# Designing a minibinder against a bacterial DUF302 domain-containing protein

The site on this bacterial DUF302 domain-containing protein poses a problem of mixed chemistry. Its helices and strands present leucine, valine and methionine side chains among charged residues and polar backbone groups. A binder has to cover the nonpolar surface without stripping polar groups of water and leaving them unpaired.

The target sequence is: MKAELPLTFGEALERVKRALLEQGFGTLTEVDVRAVLKEKLGMEFRRYAILGACNPRLSSRALAADLEAGLVLPCNVVVYEEGEKTVLLIADPETMMAPLGKPELDAVAREAKARLERVVAGLGS

The starting design, a minibinder of 70 residues, is: SFFFSEDSDETDEELSIGVKILAAFAEDPDLRPEFRRQERIIRRKLERRIDETGSRAAKILLRVLDALAQ

In silico complex, binder last:
């Protein structure tokens, strides 16, 4: 899932977190990739954040069906600056879960995708 | 390199994070060249872990990567 947001990076990041939360996804982790690359490698980079988005009810259902679902959890939500716009990328939960081969995970992935599609739709593109 | 280089040594958890980031890159045609570069690096690391340790985590992640490369 992709959206282009006519917002600054900071505005977009705050809006994305709120939209995720409204759909039941808390932010477990946040990586400031620009800061990490500058600190670790001395590299200049665009504003770029990686959010680990978790819906506890969906994640608990996934782990109950297969503990190895932890390899594809939490959902990665990427936010990065592109000129005057900010780009949102969200990995497709159905693509991530399907290789585990569990029908119970397909149901969880379908609900997760529907909620994340509402996040993207509510932010526009 | 952004997250992974050919010379770095990653845990299964770090490779899992890499695969999840690639899933986001797969959603953007403009990131195709970076997707392909990272996909080759991560695939080779996963294959090595399978060959050396039989890692079940690496086998699952490789199947996810194959699905993303479609």
């Amino acid at each position: 899932m992709k959206a282009e947001l006519p917002l600054t990076f900071g505005e977009a990041l705050e809006r994305v977190k709120r939209a995720l939360l409204e759909q039941g996804f808390g932010t477990l982790t946040e990586v400031d990739v620009r800061a990490v690359l500058k600190e670790k490698l001395g590299m200049e980079f665009r504003r770029y954040a990686i959010l680990g988005a978790c819906n506890p009810r969906l994640s608990s259902r996934a782990l109950a069906a297969d503990l190895e679902a932890g390899l594809v959890l939490p959902c990665n939500v990427v936010v990065y600056e592109e000129g005057e716009k900010t780009v949102l990328l969200i990995a497709d939960p159905e693509t991530m879960m399907a290789p585990l081969g569990k029908p119970e995970l397909d149901a969880v992935a379908r609900e997760a995708k529907a909620r994340l599609e509402r996040v993207v739709a509510g932010l526009g593109s | 390199s952004f997250f992974f280089s050919e010379d770095s040594d990653e845990t299964d958890e770090e490779l899992s994070i890499g695969v999840k980031i690639l899933a986001a890159f797969a959603e953007d045609p403009d990131l195709r060249p970076e997707f392909r570069r990272q996909e080759r690096i991560i695939r080779r690391k996963l294959e090595r872990r399978i060959d050396e340790t039989g890692s079940r985590a690496a086998k699952i992640l490789l199947r996810v990567l194959d699905a993303l490369a479609q």

All structures and outcomes here are predictions about the interface, and none has been checked by experiment. Each candidate is made from the running best and compared with it; edited residues always belong to the binder.

## The face of the first helix

The candidate Lys20Asn/Ala23Gly/Ala24Val improves the modelled interface. The starting design has no reliable placement on the target, whereas the binder's first helix now settles against it. Asn20 hydrogen-bonds to the backbone of target Leu71 and lies against Val72 and Met96. Val24 rests on target Asn76, Val78, Leu89 and Ala91, while Gly23 grazes Ala91 and Met96. Valine plausibly fills more of this largely nonpolar patch, and glycine may allow a close approach, but their contributions cannot be separated. All three edits are carried forward.

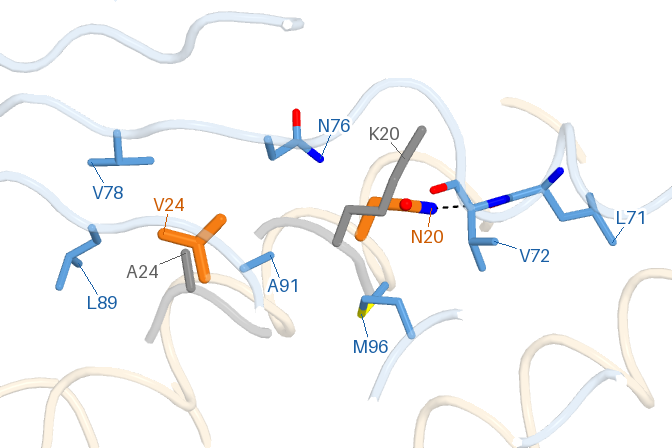
Lys20Asn and Ala24Val, with old side chains in gray, new ones in orange, and target residues including Leu71, Val78, Leu89 and Met96 in blue. Each close-up shows one of several predicted models, with close polar atoms joined by dashes; the discussion ignores those that don't recur across predictions.

Glu10Asp/Ile17Phe brings a predicted gain and becomes the running best. Loop position 10 makes no lasting contact with either side chain. On the first helix, Phe17 just reaches target Ile50, where isoleucine had no partner, and binder Val64 newly meets target Val72. The added nonpolar contact may help, although neither edit is tested alone.

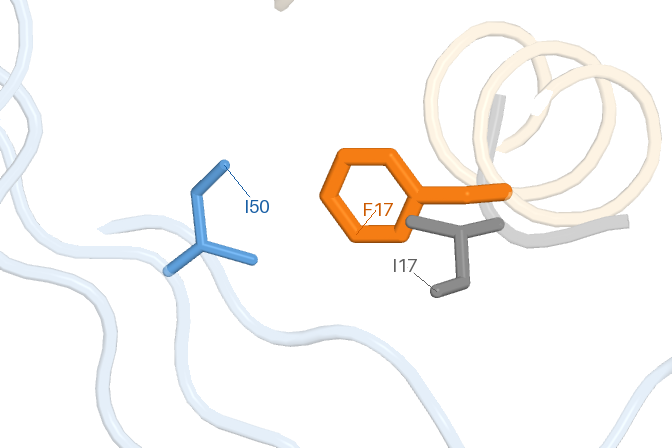
Ile17Phe beside target Ile50.

With Ser16Ile, predicted affinity increases. Serine's hydrogen bond to the backbone of target Leu71 gives way to isoleucine packing against that residue. Binder Glu27 and Val64 lose their packing with target Met1 and Val72, respectively, so covering the leucine appears to outweigh several losses. The edit is kept.

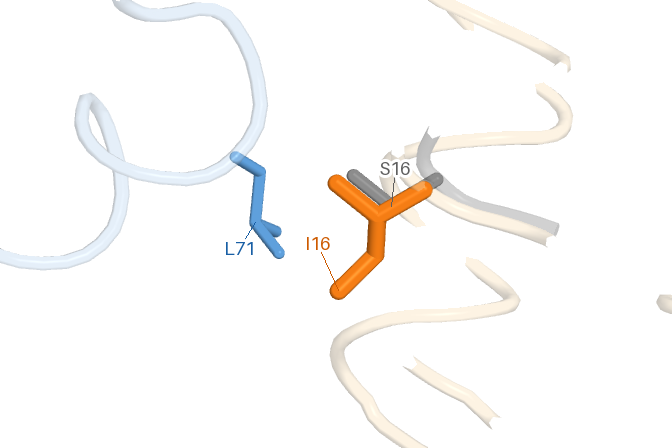
Ser16Ile beside target Leu71.

Ile21Trp produces a large predicted loss and is discarded. Ile21 lies against target Ile50 and Asn76; tryptophan keeps Ile50 but exchanges Asn76 for packing and a hydrogen bond with Tyr48. The backbone of binder Asn20 gains a hydrogen bond to target Asn76, while binder Val24 loses target Ala91. The bulky indole may shift the helix at a cost that the new bonds do not repay.

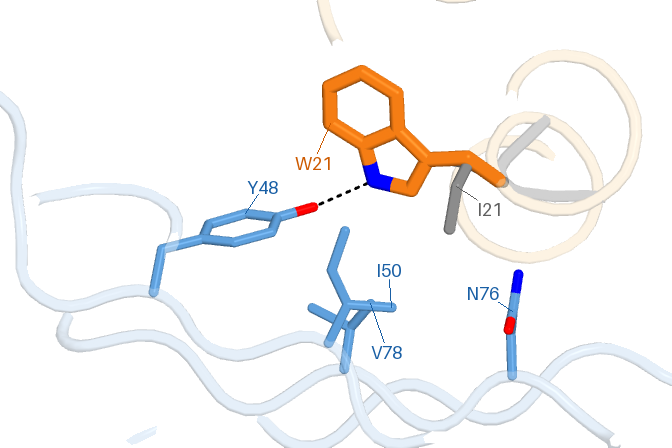
Ile21Trp among target Tyr48, Ile50, Asn76 and Val78.

Under Gly23Trp/Val24Tyr/Val64Glu, the modelled interface deteriorates sharply. The binder can no longer be placed with confidence. In the running best, Gly23 skims target Ala91, Asp92 and Met96, Val24 occupies the patch around target Val78, and Val64 on the third helix covers target Met96 and Pro99. Large rings could crowd the first two sites, and a carboxylate is ill suited to the third. None of these edits is retained.

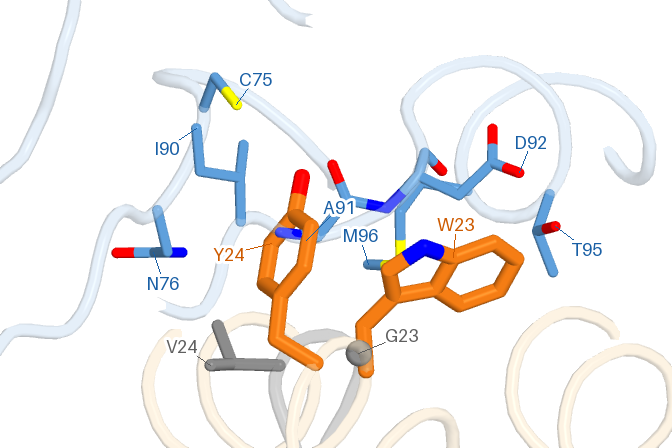
Gly23Trp and Val24Tyr laid onto the earlier design's pose, near target Asn76, Ala91, Asp92 and Met96.

Predicted affinity decreases with Ile16Lys/Phe17Arg/Glu27Gln, and the running best stands. Lys16 still lies against target Leu71 and adds hydrogen bonds to the backbone of Gly70 and Leu73, but Arg17 loses target Ile50. Gln27 preserves the hydrogen bond to the backbone of target Met1 while removing a negative charge near Asp92. These apparent polar benefits may be outweighed by the loss of hydrophobic side chains at positions 16 and 17.

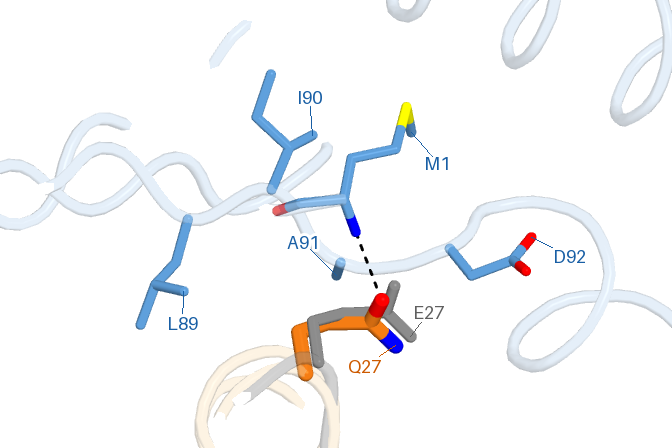
Glu27Gln with target Met1, Asp92 and neighbouring residues.

## The rim, the loops and the third helix

The single edit Phe25Arg causes a large predicted loss and is dropped. Phe25, on the first helix, only brushes target Tyr48; arginine finds no lasting partner, although binder Glu27 regains packing with target Met1. These small changes do not explain so large an effect.

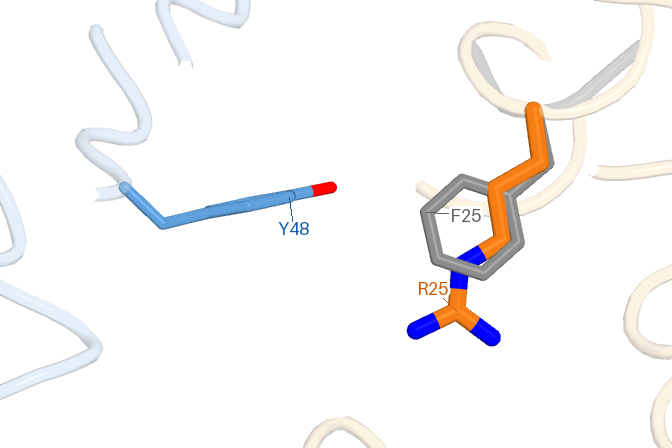
Phe25Arg beside target Tyr48.

With Phe25Tyr/Leu31Val, the modelled interface deteriorates. Tyrosine brushes target Tyr48 much as phenylalanine does, while the shorter valine in the following loop gives up a marginal contact with target Leu89. Either the added hydroxyl or the reduced reach could be responsible, and both edits are set aside.

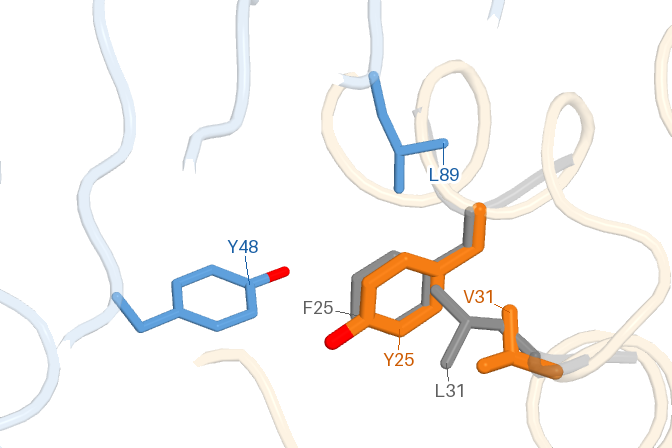
Phe25Tyr and Leu31Val with target Tyr48 and Leu89.

For Asn20Ile/Glu27His/Arg63Met, predicted affinity decreases steeply. No dependable binding mode remains, and the candidate is rejected. The three original residues hydrogen-bond to the target backbone at Leu71, Met1 and Pro99, respectively. Isoleucine and methionine side chains cannot replace such bonds, and histidine differs from glutamate in geometry, so the edits probably remove anchors that orient the binder.

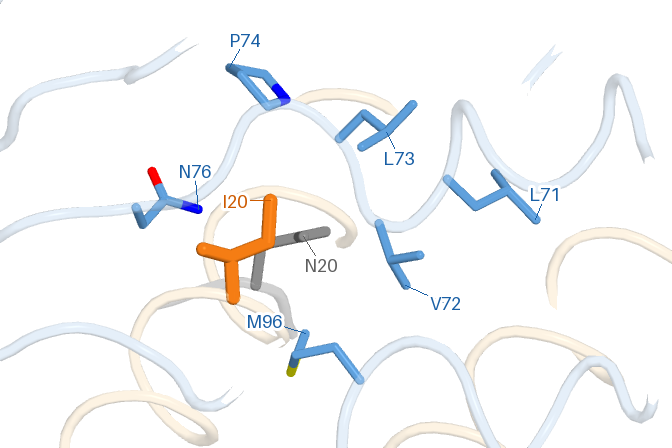
Asn20Ile laid onto the earlier design's pose, near target Leu71, Val72, Asn76 and Met96.

Ile16Val/Glu27Tyr/Leu68Tyr gives a large predicted loss and is not kept. The model offers no convincing placement, leaving only the old contacts as evidence. Valine may cover target Leu71 less fully, Tyr27 may forfeit the bond to target Met1, and Tyr68 may be too large where leucine meets target Thr95 and Met96.

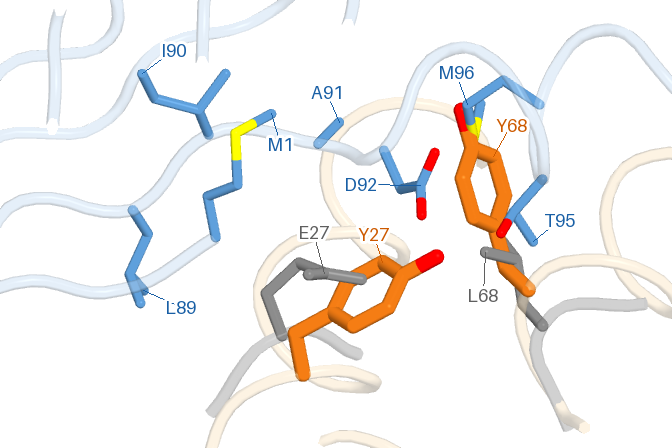
Glu27Tyr and Leu68Tyr laid onto the earlier design's pose, near target Met1, Asp92, Thr95 and Met96.

At the binder's amino terminus, Ser1Glu decreases predicted affinity. Neither residue holds a contact with the target, but binder Ile21 loses its packing against target Asn76. Any effect seems indirect, and serine stays.

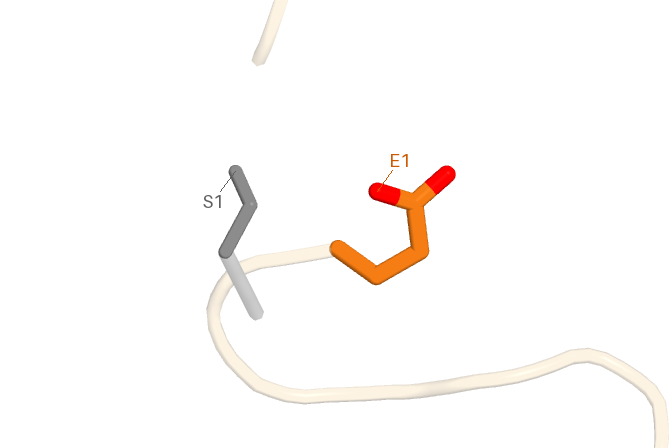
Ser1Glu, with no target residue close enough to be drawn.

Phe25Val/Leu31Lys improves the modelled interface and becomes the running best. Val25 gives up the light contact with target Tyr48, position 31 trades a glancing contact with target Leu89 for one with Tyr80, and binder Glu27 again lies against target Met1. A flexible lysine may suit this edge of the site, and a ring at position 25 appears dispensable.

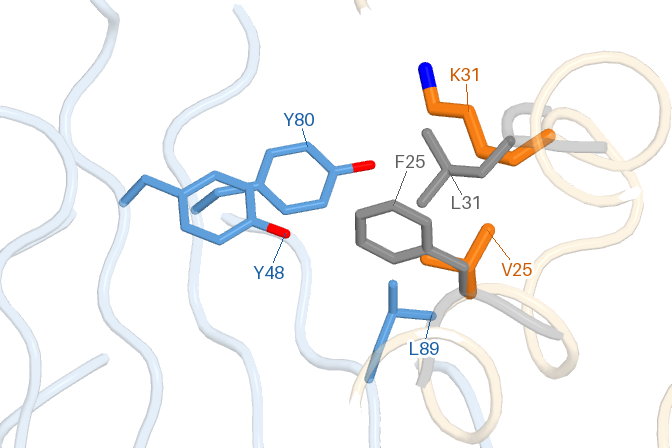
Phe25Val and Leu31Lys with target Tyr48, Tyr80 and Leu89.

A large predicted loss follows Asn20Leu/Glu27Arg/Arg56Lys. The binder's position becomes uncertain, and the edits are discarded. Leucine cannot reproduce the side-chain hydrogen bond from Asn20 to target Leu71. Arg27 might complement target Asp92, but it replaces the glutamate bonded to Met1. Lys56 retains the charge, though not the shape, of the third-helix arginine that forms a salt bridge with target Glu68. Any of these changes could contribute.

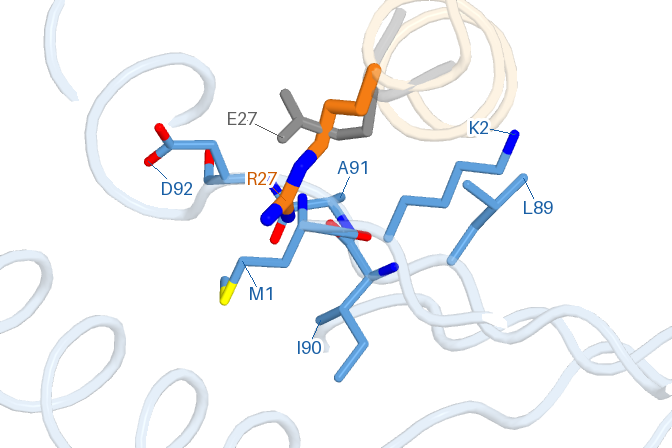
Glu27Arg laid onto the earlier design's pose, near target Met1, Lys2 and Asp92.

With Asp28Glu/Arg56Asn, the modelled interface deteriorates markedly, so the running best is unchanged. The longer Glu28 keeps the loop's salt bridge to target Lys2 and its contact with Leu89, and adds a hydrogen bond to Tyr80, but it approaches the target's negatively charged Glu82. Binder Asp30 loses its own bridge to target Lys2. Asn56 offers target Glu68 only a hydrogen bond in place of packing and a salt bridge. Poorer charge pairing at either site is a likely cause.

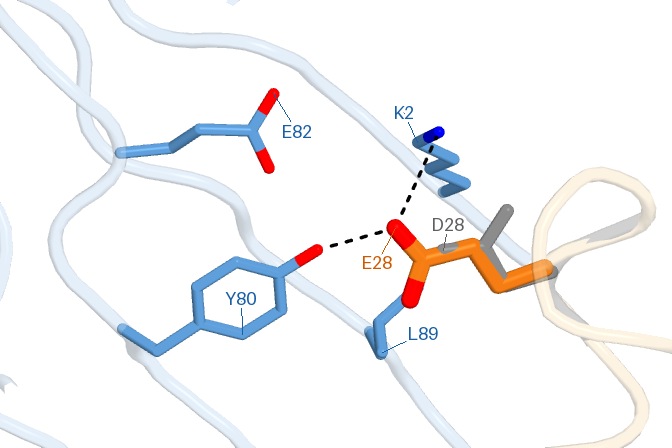
Asp28Glu among target Lys2, Tyr80, Glu82 and Leu89.

Gly18Ala/Val25Glu/Ile42Val yields a predicted gain and is carried forward. None of these positions, on the first and second helices, holds a target contact before or after. Elsewhere, binder Phe2 gains target Leu37 and Phe45, binder Phe3 gains target Val33, and binder Asn20 loses target Met96. Alanine may stabilize the first helix, or altered internal packing may reposition the amino terminus, but the contacts do not establish how.

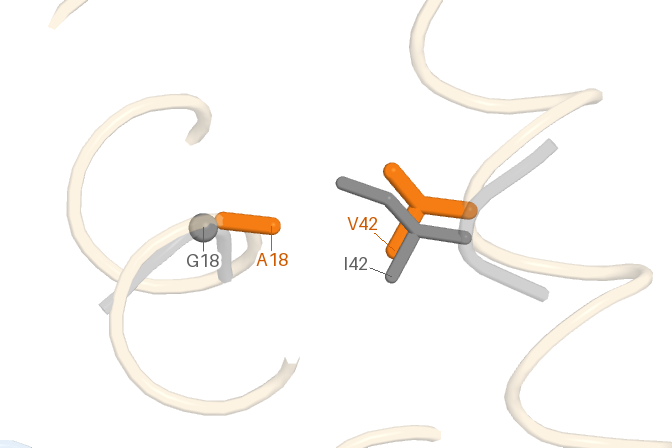
Gly18Ala and Ile42Val, with no target residue close enough to be drawn.

For Glu27Tyr/Leu68Gln, predicted affinity decreases greatly. No reliable complex is obtained, and neither edit is adopted. Tyrosine removes the carboxylate that bonds to target Met1, while glutamine puts a polar amide where leucine covers target Thr95 and Met96. Either loss could unseat the binder.

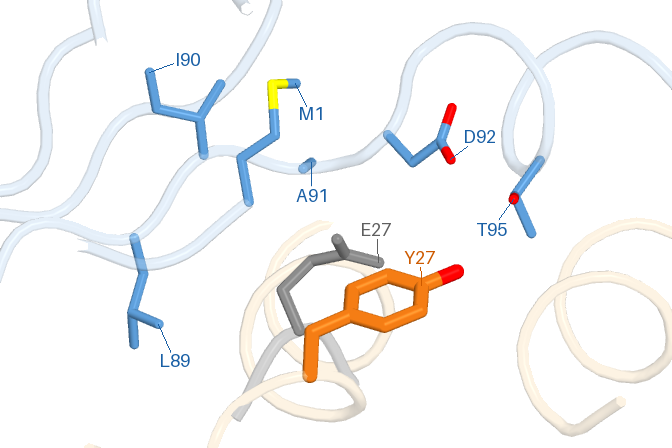
Glu27Tyr laid onto the earlier design's pose, near target Met1, Leu89, Asp92 and Thr95.

## The assembled interface

The best design overall is the candidate that adds Gly18Ala/Val25Glu/Ile42Val to the earlier retained edits. It has a confidently modelled interface and represents a large predicted gain over the start.

Its sequence is: SFFFSEDSDDTDEELIFAVNILGVEAEDPDKRPEFRRQERIVRRKLERRIDETGSRAAKILLRVLDALAQ

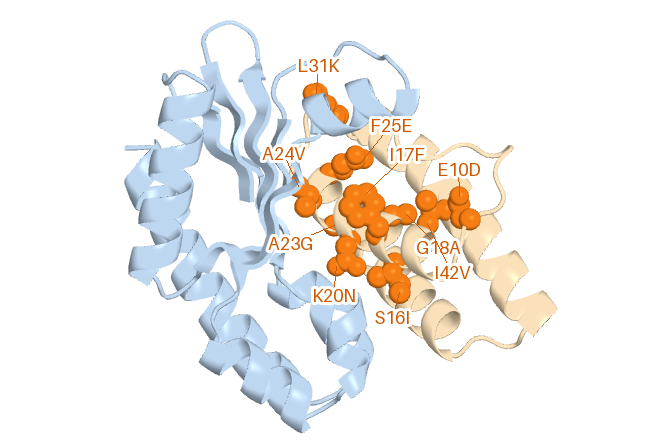
The whole final complex, with the target in pale blue, the binder in pale orange, and side chains that differ from the start as orange spheres.

The predictions favor aliphatic side chains of moderate size at the centre of the interface. On the binder's first helix, Ile16 covers target Leu71, Ile21 meets target Ile50, and Val24 fills the patch around target Val78 and Leu89. On its third helix, Ala57, Ile60, Val64 and Leu68 cover a target surface that includes Leu71, Met96, Pro99 and Leu100. The binder's aromatic Phe2 and Phe3 extend this coverage to the region around target Val33.

Around that centre, the favored designs keep specific polar partners. Binder Asn20, Glu27 and Arg63 bond to the target backbone, and binder Lys31 to target Tyr80. The binder's Asp28 and Asp30 pair with target Lys2, and its Arg56 with target Glu68. These binder positions change only in combination, or not at all, so their individual importance remains an inference.

The predictions disfavor tryptophan at binder position 21, glutamate at position 1 and arginine at position 25, where valine and glutamate are both accommodated. They also weigh against combinations that put large rings at positions 23 and 24, make positions 64 or 68 more polar, or replace the side chains that bond to the target backbone.